# Changes to a nanobody against the N-glycosidase Npun_R5314

The starting design is a 121-residue nanobody modelled against two helices and the C-terminal tail of Npun_R5314, an N-glycosidase from Nostoc punctiforme. All structures and effects on binding described here are computed, not measured.

Target sequence: MTIYFYKVWQPYGCFSNFSPHGIHIQDTYWATVEHYYQAQKFVGSKDAAIIPLIHAAATPEEAAALGRCSTRQLRRDWDLVKTQIMREAVLKKFLTHADIREVLLKTGDELLVENSPTDSFWGCGANKAGLNHLGKTLMSVREEIRNLLSLTGIYE

Starting nanobody: QVQLQESGGGLVQPGGSLRLSCAASGFTSGYDVMSWVRQAPGEGREWVSFIYQSVDFTYYADSVKGRFTIARDNVKNTLYLLMDSLKSDDTAVYYCAKIEFLPGGRVIIYWGQGTQVTVSS

Computed backbone of the complex, before any changes:
Amino acid sequence: MTIYFYKVWQPYGCFSNFSPHGIHIQDTYWATVEHYYQAQKFVGSKDAAIIPLIHAAATPEEAAALGRCSTRQLRRDWDLVKTQIMREAVLKKFLTHADIREVLLKTGDELLVENSPTDSFWGCGANKAGLNHLGKTLMSVREEIRNLLSLTGIYE
Amino acid sequence: QVQLQESGGGLVQPGGSLRLSCAASGFTSGYDVMSWVRQAPGEGREWVSFIYQSVDFTYYADSVKGRFTIARDNVKNTLYLLMDSLKSDDTAVYYCAKIEFLPGGRVIIYWGQGTQVTVSS
Repeated sequence: MTIYFYKVWQPYGCFSNFSPHGIHIQDTYWATVEHYYQAQKFVGSKDAAIIPLIHAAATPEEAAALGRCSTRQLRRDWDLVKTQIMREAVLKKFLTHADIREVLLKTGDELLVENSPTDSFWGCGANKAGLNHLGKTLMSVREEIRNLLSLTGIYE
Repeated sequence: QVQLQESGGGLVQPGGSLRLSCAASGFTSGYDVMSWVRQAPGEGREWVSFIYQSVDFTYYADSVKGRFTIARDNVKNTLYLLMDSLKSDDTAVYYCAKIEFLPGGRVIIYWGQGTQVTVSS
């Protein structure tokens, strides 16, 4: 069975990067994965001054708008590192928040698909032919956490 | 080859403190999870604490939360367990463990030899 997710208010909305499940990374608190991901675009770039504005954004929608502005210079290696950056943030999110961790583990081996009509890299896109890298990241994180719990018996 | 060697165990009075060390040799880049596991006489193994280095996440069993601290020194390749307010129930052999997550969903655990901690009045 395939599990589609998209908006935070819909079933499996906690899988969205917009979900209000904050993470700490290197002593900095980020309100959502989306805030962190968008800020990482500018680490080491000439436009890194946008990072505090993204961090302080009141909503993940505002953070995304700030991070997608076409006039700002992204970090030079963004396409090489963005998938690893996303995986790290998603892993931290589900290690941190026990309630959504249980939701993720209860999906068993189901295919997870971000049903985004506009994002063909992270989601399935309008035609369902997108790369679904967020769904793939969630399934990879699900398997790693499951293996950790099976070995240790913690959170059984 | 990864090798793990614990030290710092011993005899201590209740309420005392100890610091365990785990020296890693045969270093690999896979520091994803390092752990302390203990086994008391006649009991099964208990996972006391782990550190997920790549995402700076730590876990403590309820039995030790607030009393024990896990720490890692990446320069020395050494894992520590700082144990405060020790109780007789903490008497056990303490093992260092490294958990590596490999492609294809495979998992490997490397174990140390163990160090004895005895808390007695």

Numbering is sequential along each chain and follows no antibody scheme. From the nanobody's CDR2, Val55 and Phe57 lie on the target helix carrying Glu88, Leu91, Lys92 and Leu95. Binder Tyr52 bridges that helix and a second one, where it hydrogen-bonds to Glu144. CDR3 covers the second helix around target Asn147, Leu148 and Leu151, while binder Trp47, Phe50 and Tyr59 gather around Ile154 in the target's tail. Each mutant is compared with the parent sequence, meaning the best design up to that point.

1. Ile109Leu changes a CDR3 residue that rests against target Leu151. The predicted stability of the complex is about the same, and the parent sequence stays. Leucine meets Leu151 too, which suggests that this hydrophobic contact is indifferent to where the side chain branches.

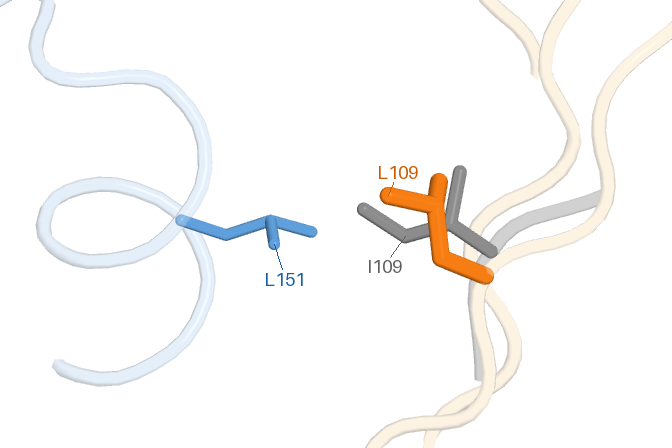
Ile109Leu beside target Leu151, with the old side chain in gray, the new one in orange and the target in blue. The close-ups each come from a single predicted structure, whose polar contacts are dashed; a bond that most other predictions lack is treated as absent in the text.

2. Phe57Met + Phe101Leu + Gly105Thr + Val107Met involves both helices. Binder Phe57 touches target Lys92 and Leu95, and Phe101 covers target Glu144, Asn147 and Leu148. The same asparagine meets Val107 and hydrogen-bonds to the Gly105 backbone. The set is predicted to destabilize the complex greatly and is dropped. No reliable binding arrangement emerges. Losing two aromatic rings may be costly, but the individual effects cannot be separated.

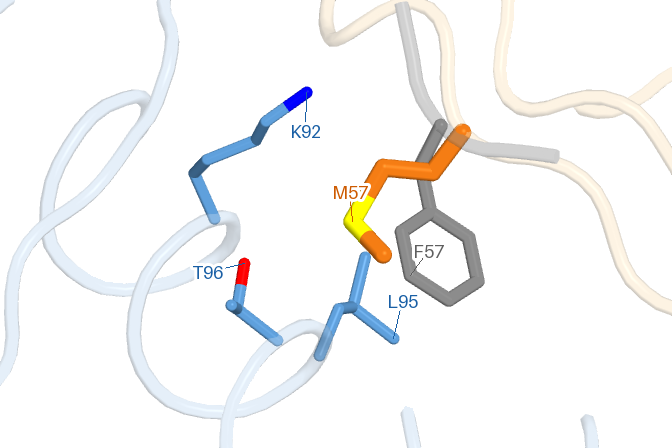
Phe57Met with target Lys92, Leu95 and Thr96.

3. Tyr59Met replaces a CDR2 ring that leans on target Ile154. This is expected to help, and the mutant becomes the parent sequence. Methionine keeps Ile154 and also reaches target Tyr155 and Glu156, probably because a flexible chain follows the tail more easily than a rigid ring. Elsewhere, binder Tyr31 gains a hydrogen bond to target Gln84, while Val55 and Val107 ease away from target Glu88 and Asn147, respectively.

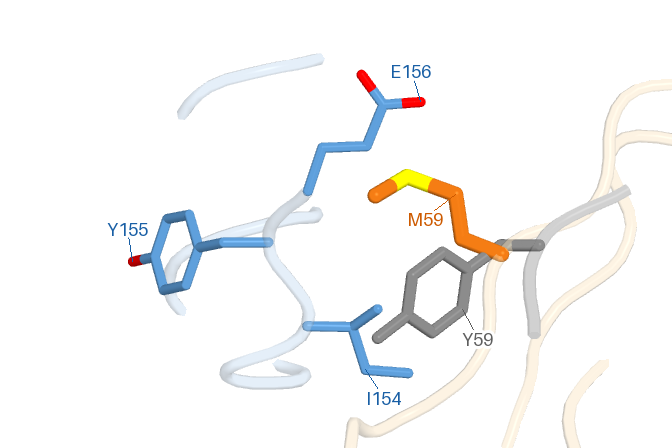
Tyr59Met with target Ile154, Tyr155 and Glu156.

4. In Phe57Tyr + Met59Tyr + Pro103Gly + Val107Ala, the outgoing Phe57 contacts target Leu95 and Met59 lines the tail. Pro103 has no steady partner, and Val107 only grazes target Asn147 and Leu151. The combination is expected to hurt badly, so it is not kept. Tyr57 adds a hydrogen bond to the Leu95 backbone, but Tyr59 holds only Ile154 of the tail, and binder Trp47 and Ile99 lose their packing against Leu151. Undoing the previous change likely explains part of the loss.

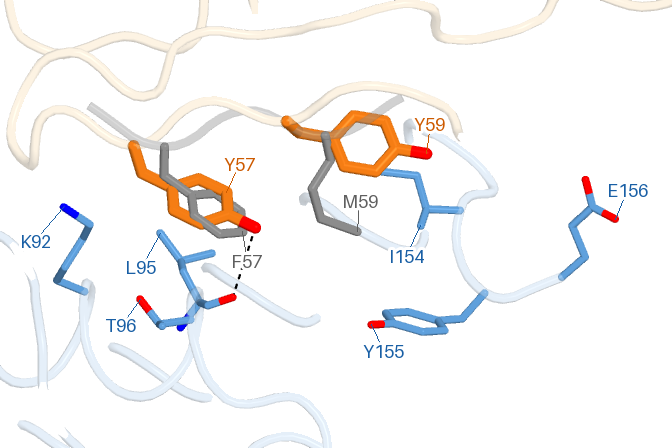
Phe57Tyr and Met59Tyr with target Lys92, Leu95, Thr96 and Ile154 through Glu156.

5. Tyr31Ser + Tyr52Asn + Phe57Glu + Met59Asn puts polar side chains across CDR1 and CDR2. In the parent sequence, Tyr31 hydrogen-bonds to target Gln84 and Glu88, Tyr52 spans the helices, Phe57 sits on target Leu95, and Met59 follows the tail. A large destabilization is predicted, and the mutant is discarded. Its placement is too uncertain for contacts to be read. Plausibly, these polar groups make poor cover for the target's leucines and isoleucine.

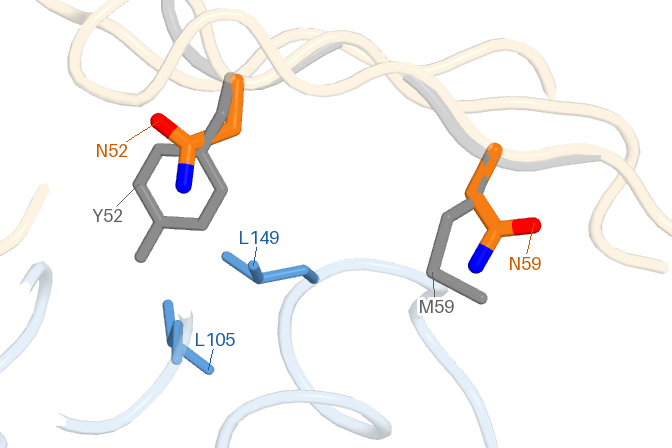
Tyr52Asn and Met59Asn, with the old binder overlaid on the new pose and target Leu105 and Leu149 drawn.

6. Phe101Ile exchanges the CDR3 ring lying over target Glu144, Asn147 and Leu148 for a branched chain. It is expected neither to help nor to hurt appreciably, and phenylalanine remains. Isoleucine gives up Asn147 but retains the other two partners, so hydrophobic bulk may matter more here than aromaticity.

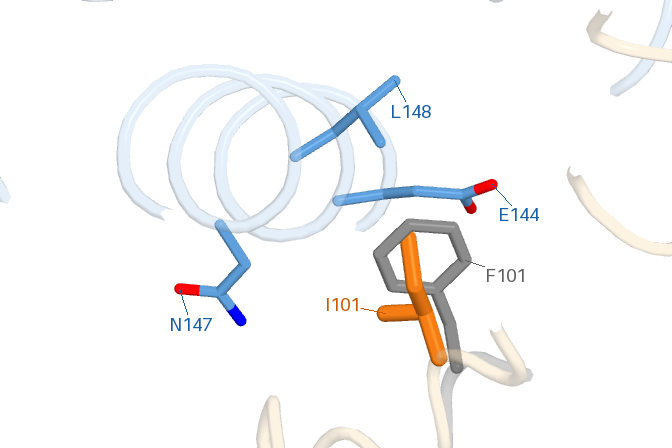
Phe101Ile with target Glu144, Asn147 and Leu148.

7. Tyr31Phe + Val55Ile + Phe57Tyr + Met59Tyr alters the binder residues facing, in order, target Gln84 and Glu88, Lys92, Leu95 and the tail. Together these changes are predicted to destabilize the complex severely, and the parent sequence stands. The model finds no trustworthy position for this nanobody. Removing the Tyr31 hydroxyl and giving up Met59 could both contribute, though neither is isolated here.

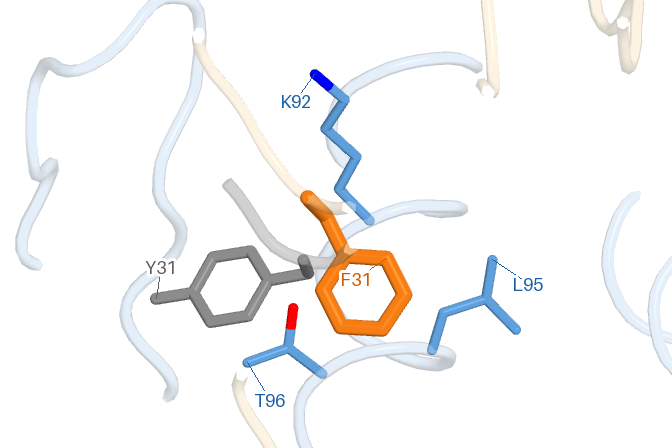
Tyr31Phe, with the old binder superposed on the new pose and target Lys92, Leu95 and Thr96 drawn.

8. Val55Ile, now alone, adds a carbon to a residue that touches target Lys92 and hydrogen-bonds to it through the binder backbone. A slight stabilization is predicted, and the change is carried forward. Isoleucine preserves both interactions and extends to target Glu88 and Leu91, apparently filling the space along the helix a little better. Binder Val107 also regains target Asn147. The previous mutant shows how easily a small gain can be hidden within a group of changes.

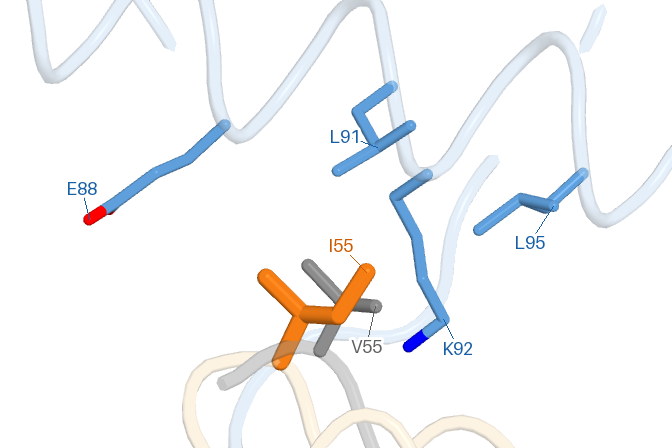
Val55Ile with target Glu88, Leu91, Lys92 and Leu95.

9. Tyr52Ile replaces the residue that contacts target Leu91, Leu95, Glu144 and Leu148 and hydrogen-bonds to the glutamate. The change is expected to hurt, and tyrosine stays. Isoleucine merely brushes Leu95 and Leu148, and it has no hydroxyl for Glu144. Some contacts appear elsewhere, but binder Trp47 loses target Leu151 and binder Phe50 loses target Ile154. Bridging the helices seems to take the reach of tyrosine, and perhaps its polar tip.

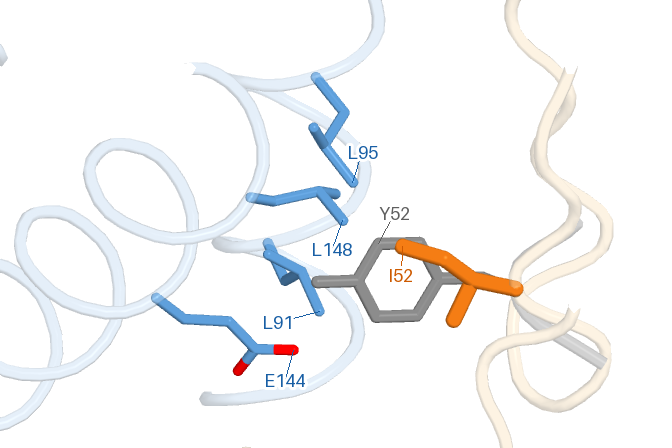
Tyr52Ile with target Leu91, Leu95, Glu144 and Leu148.

10. Asp32Ser + Leu102Phe + Gly105Ser + Ile109Val includes two binder residues, Asp32 and Leu102, without lasting target contacts. Of the others, Gly105 hydrogen-bonds through its backbone to target Glu143 and Asn147, and Ile109 rests on target Leu151. The set is expected to help slightly, and all four changes enter the parent sequence. Ser105 bonds to Glu143 but no longer to Asn147, Val109 only skims Leu151, and Ser32 and Phe102 find no steady partner. A hydroxyl suits a carboxylate, but the serine cannot be credited on its own.

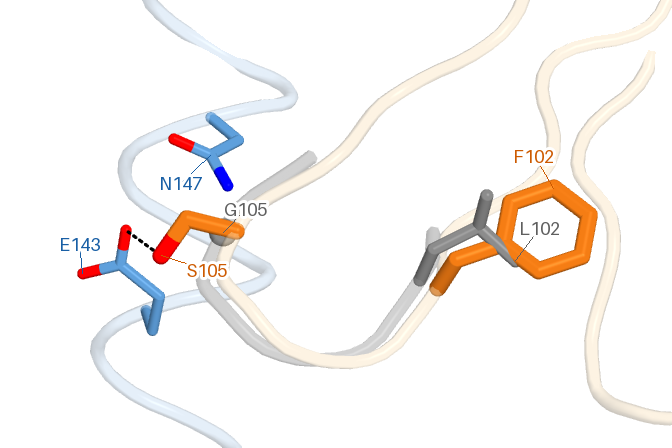
Gly105Ser and Leu102Phe with target Glu143 and Asn147.

11. Phe57Ile swaps the ring lying against target Lys92 and Leu95 for a smaller aliphatic group. This is predicted to destabilize the complex and is not adopted. Isoleucine touches the same two residues, while binder Asp56 gains a salt bridge to Lys92 and binder Met59 trades target Ile154 for Leu95. The broad ring may cover the helix better and help keep the methionine on the tail.

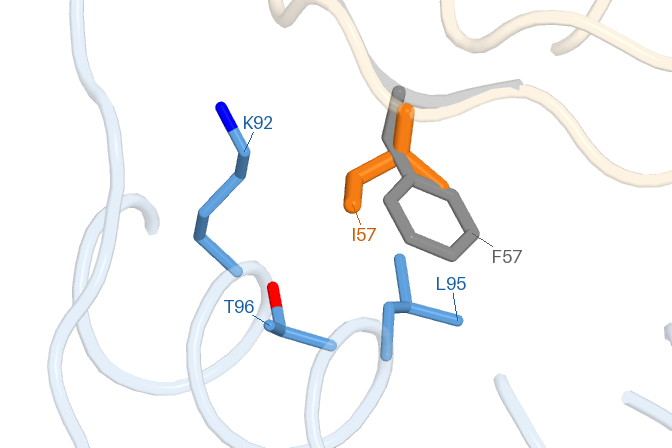
Phe57Ile with target Lys92, Leu95 and Thr96.

12. Asp56Tyr + Phe57Ile + Phe101Val + Val107Asp removes a negative charge close to target Asp27 and adds one where Val107 meets target Asn147. It also replaces the rings over target Lys92 and Leu95 and over Glu144, Asn147 and Leu148. The mutant is expected to hurt a great deal, leaving the parent sequence in place. With no dependable model of its interface, the cause is uncertain. Any relief of charge repulsion is presumably outweighed by lost hydrophobic packing.

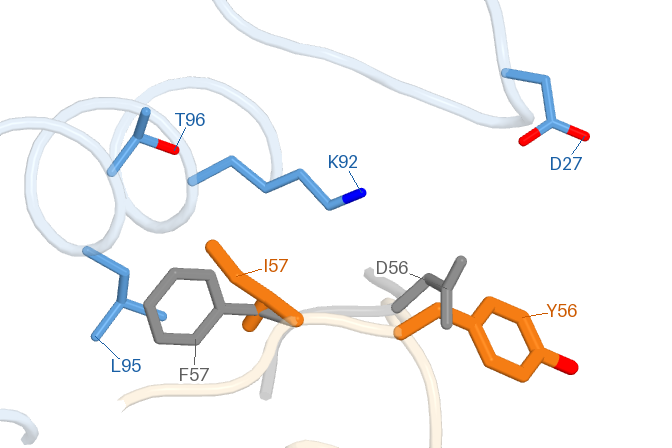
Phe57Ile and Asp56Tyr with target Asp27, Lys92, Leu95 and Thr96.

13. Ser29Phe enlarges a CDR1 residue that has no consistent contact with the target. The prediction is a more stable complex, and this becomes the parent sequence. Phenylalanine makes no steady contact either, although the backbone of binder Gly104 gains a hydrogen bond to target Glu143. An indirect effect on loop conformation is possible, but the contacts do not establish one.

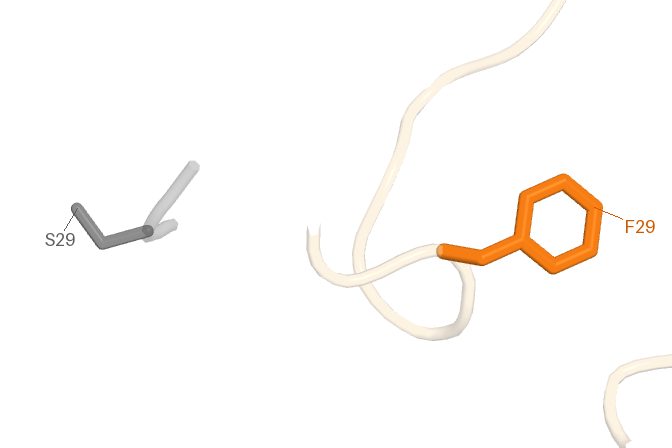
Ser29Phe, with the old binder overlaid on the new pose and no target residue near enough to draw.

14. Gln53Ile changes the neighbor of binder Tyr52, at a position with no regular target partner. It is expected to help a little and is retained. Isoleucine likewise stays free of the target, so the contacts leave this gain unexplained.

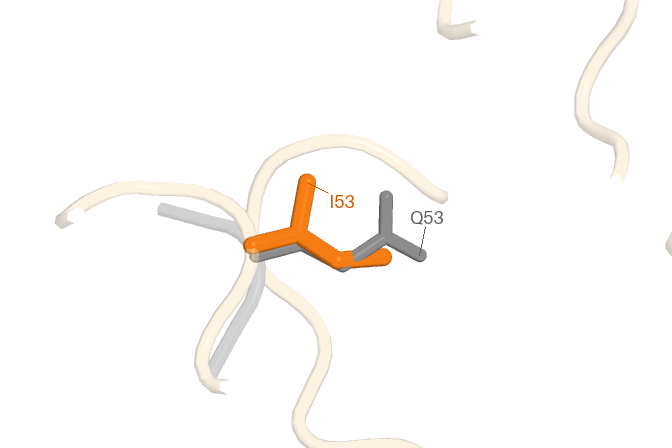
Gln53Ile, with no target residue within drawing distance.

15. Pro103Thr replaces a CDR3 proline that does not steadily engage the target. Predicted stability is essentially unchanged, and the parent sequence keeps proline. Threonine makes only glancing contact with target Glu143, probably too little to matter.

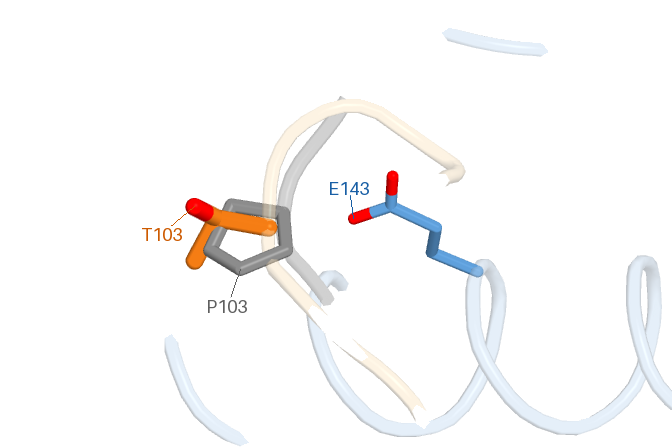
Pro103Thr with target Glu143.

The best design overall is mutant 14, which carries Ser29Phe + Asp32Ser + Gln53Ile + Val55Ile + Tyr59Met + Leu102Phe + Gly105Ser + Ile109Val. It is predicted to form a far more stable complex than the starting design, and its interface is modelled with confidence.

Final nanobody: QVQLQESGGGLVQPGGSLRLSCAASGFTFGYSVMSWVRQAPGEGREWVSFIYISIDFTMYADSVKGRFTIARDNVKNTLYLLMDSLKSDDTAVYYCAKIEFFPGSRVIVYWGQGTQVTVSS

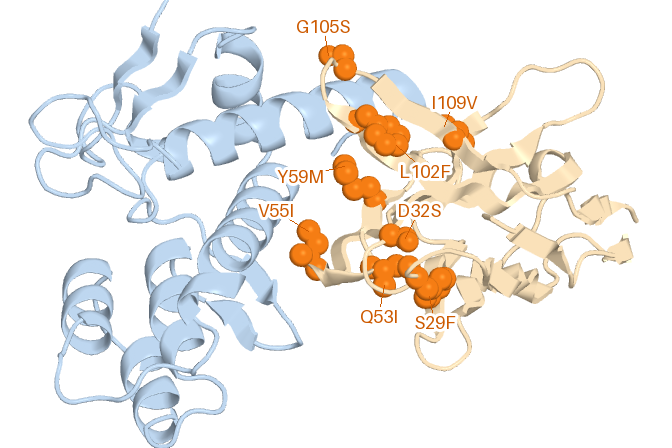
The whole final complex, with the target in pale blue, the binder in pale orange and side chains that differ from the start as orange spheres.

Against this target, the predictions favor a mostly hydrophobic binding surface built around Tyr52, which links the helices and bonds to target Glu144. On the first helix they prefer a phenylalanine at binder position 57 and, slightly, an isoleucine at 55. Along the tail they favor a flexible methionine at 59, beside binder Trp47 and Phe50, which are never varied.

On the second helix, binder positions 99, 101, 107 and 109 supply nonpolar cover, with isoleucine tolerated at 101 and leucine at 109. Serine at 105 offers target Glu143 a hydrogen bond, though its separate worth is untested. Binder Phe29 and Ile53 are also favored, despite making no steady contact.

The predictions argue against shrinking Tyr52 or Phe57 to isoleucine, or returning to tyrosine at 59. They also disfavor replacing Phe57 along with other interface residues, a feature of every mutant expected to hurt badly.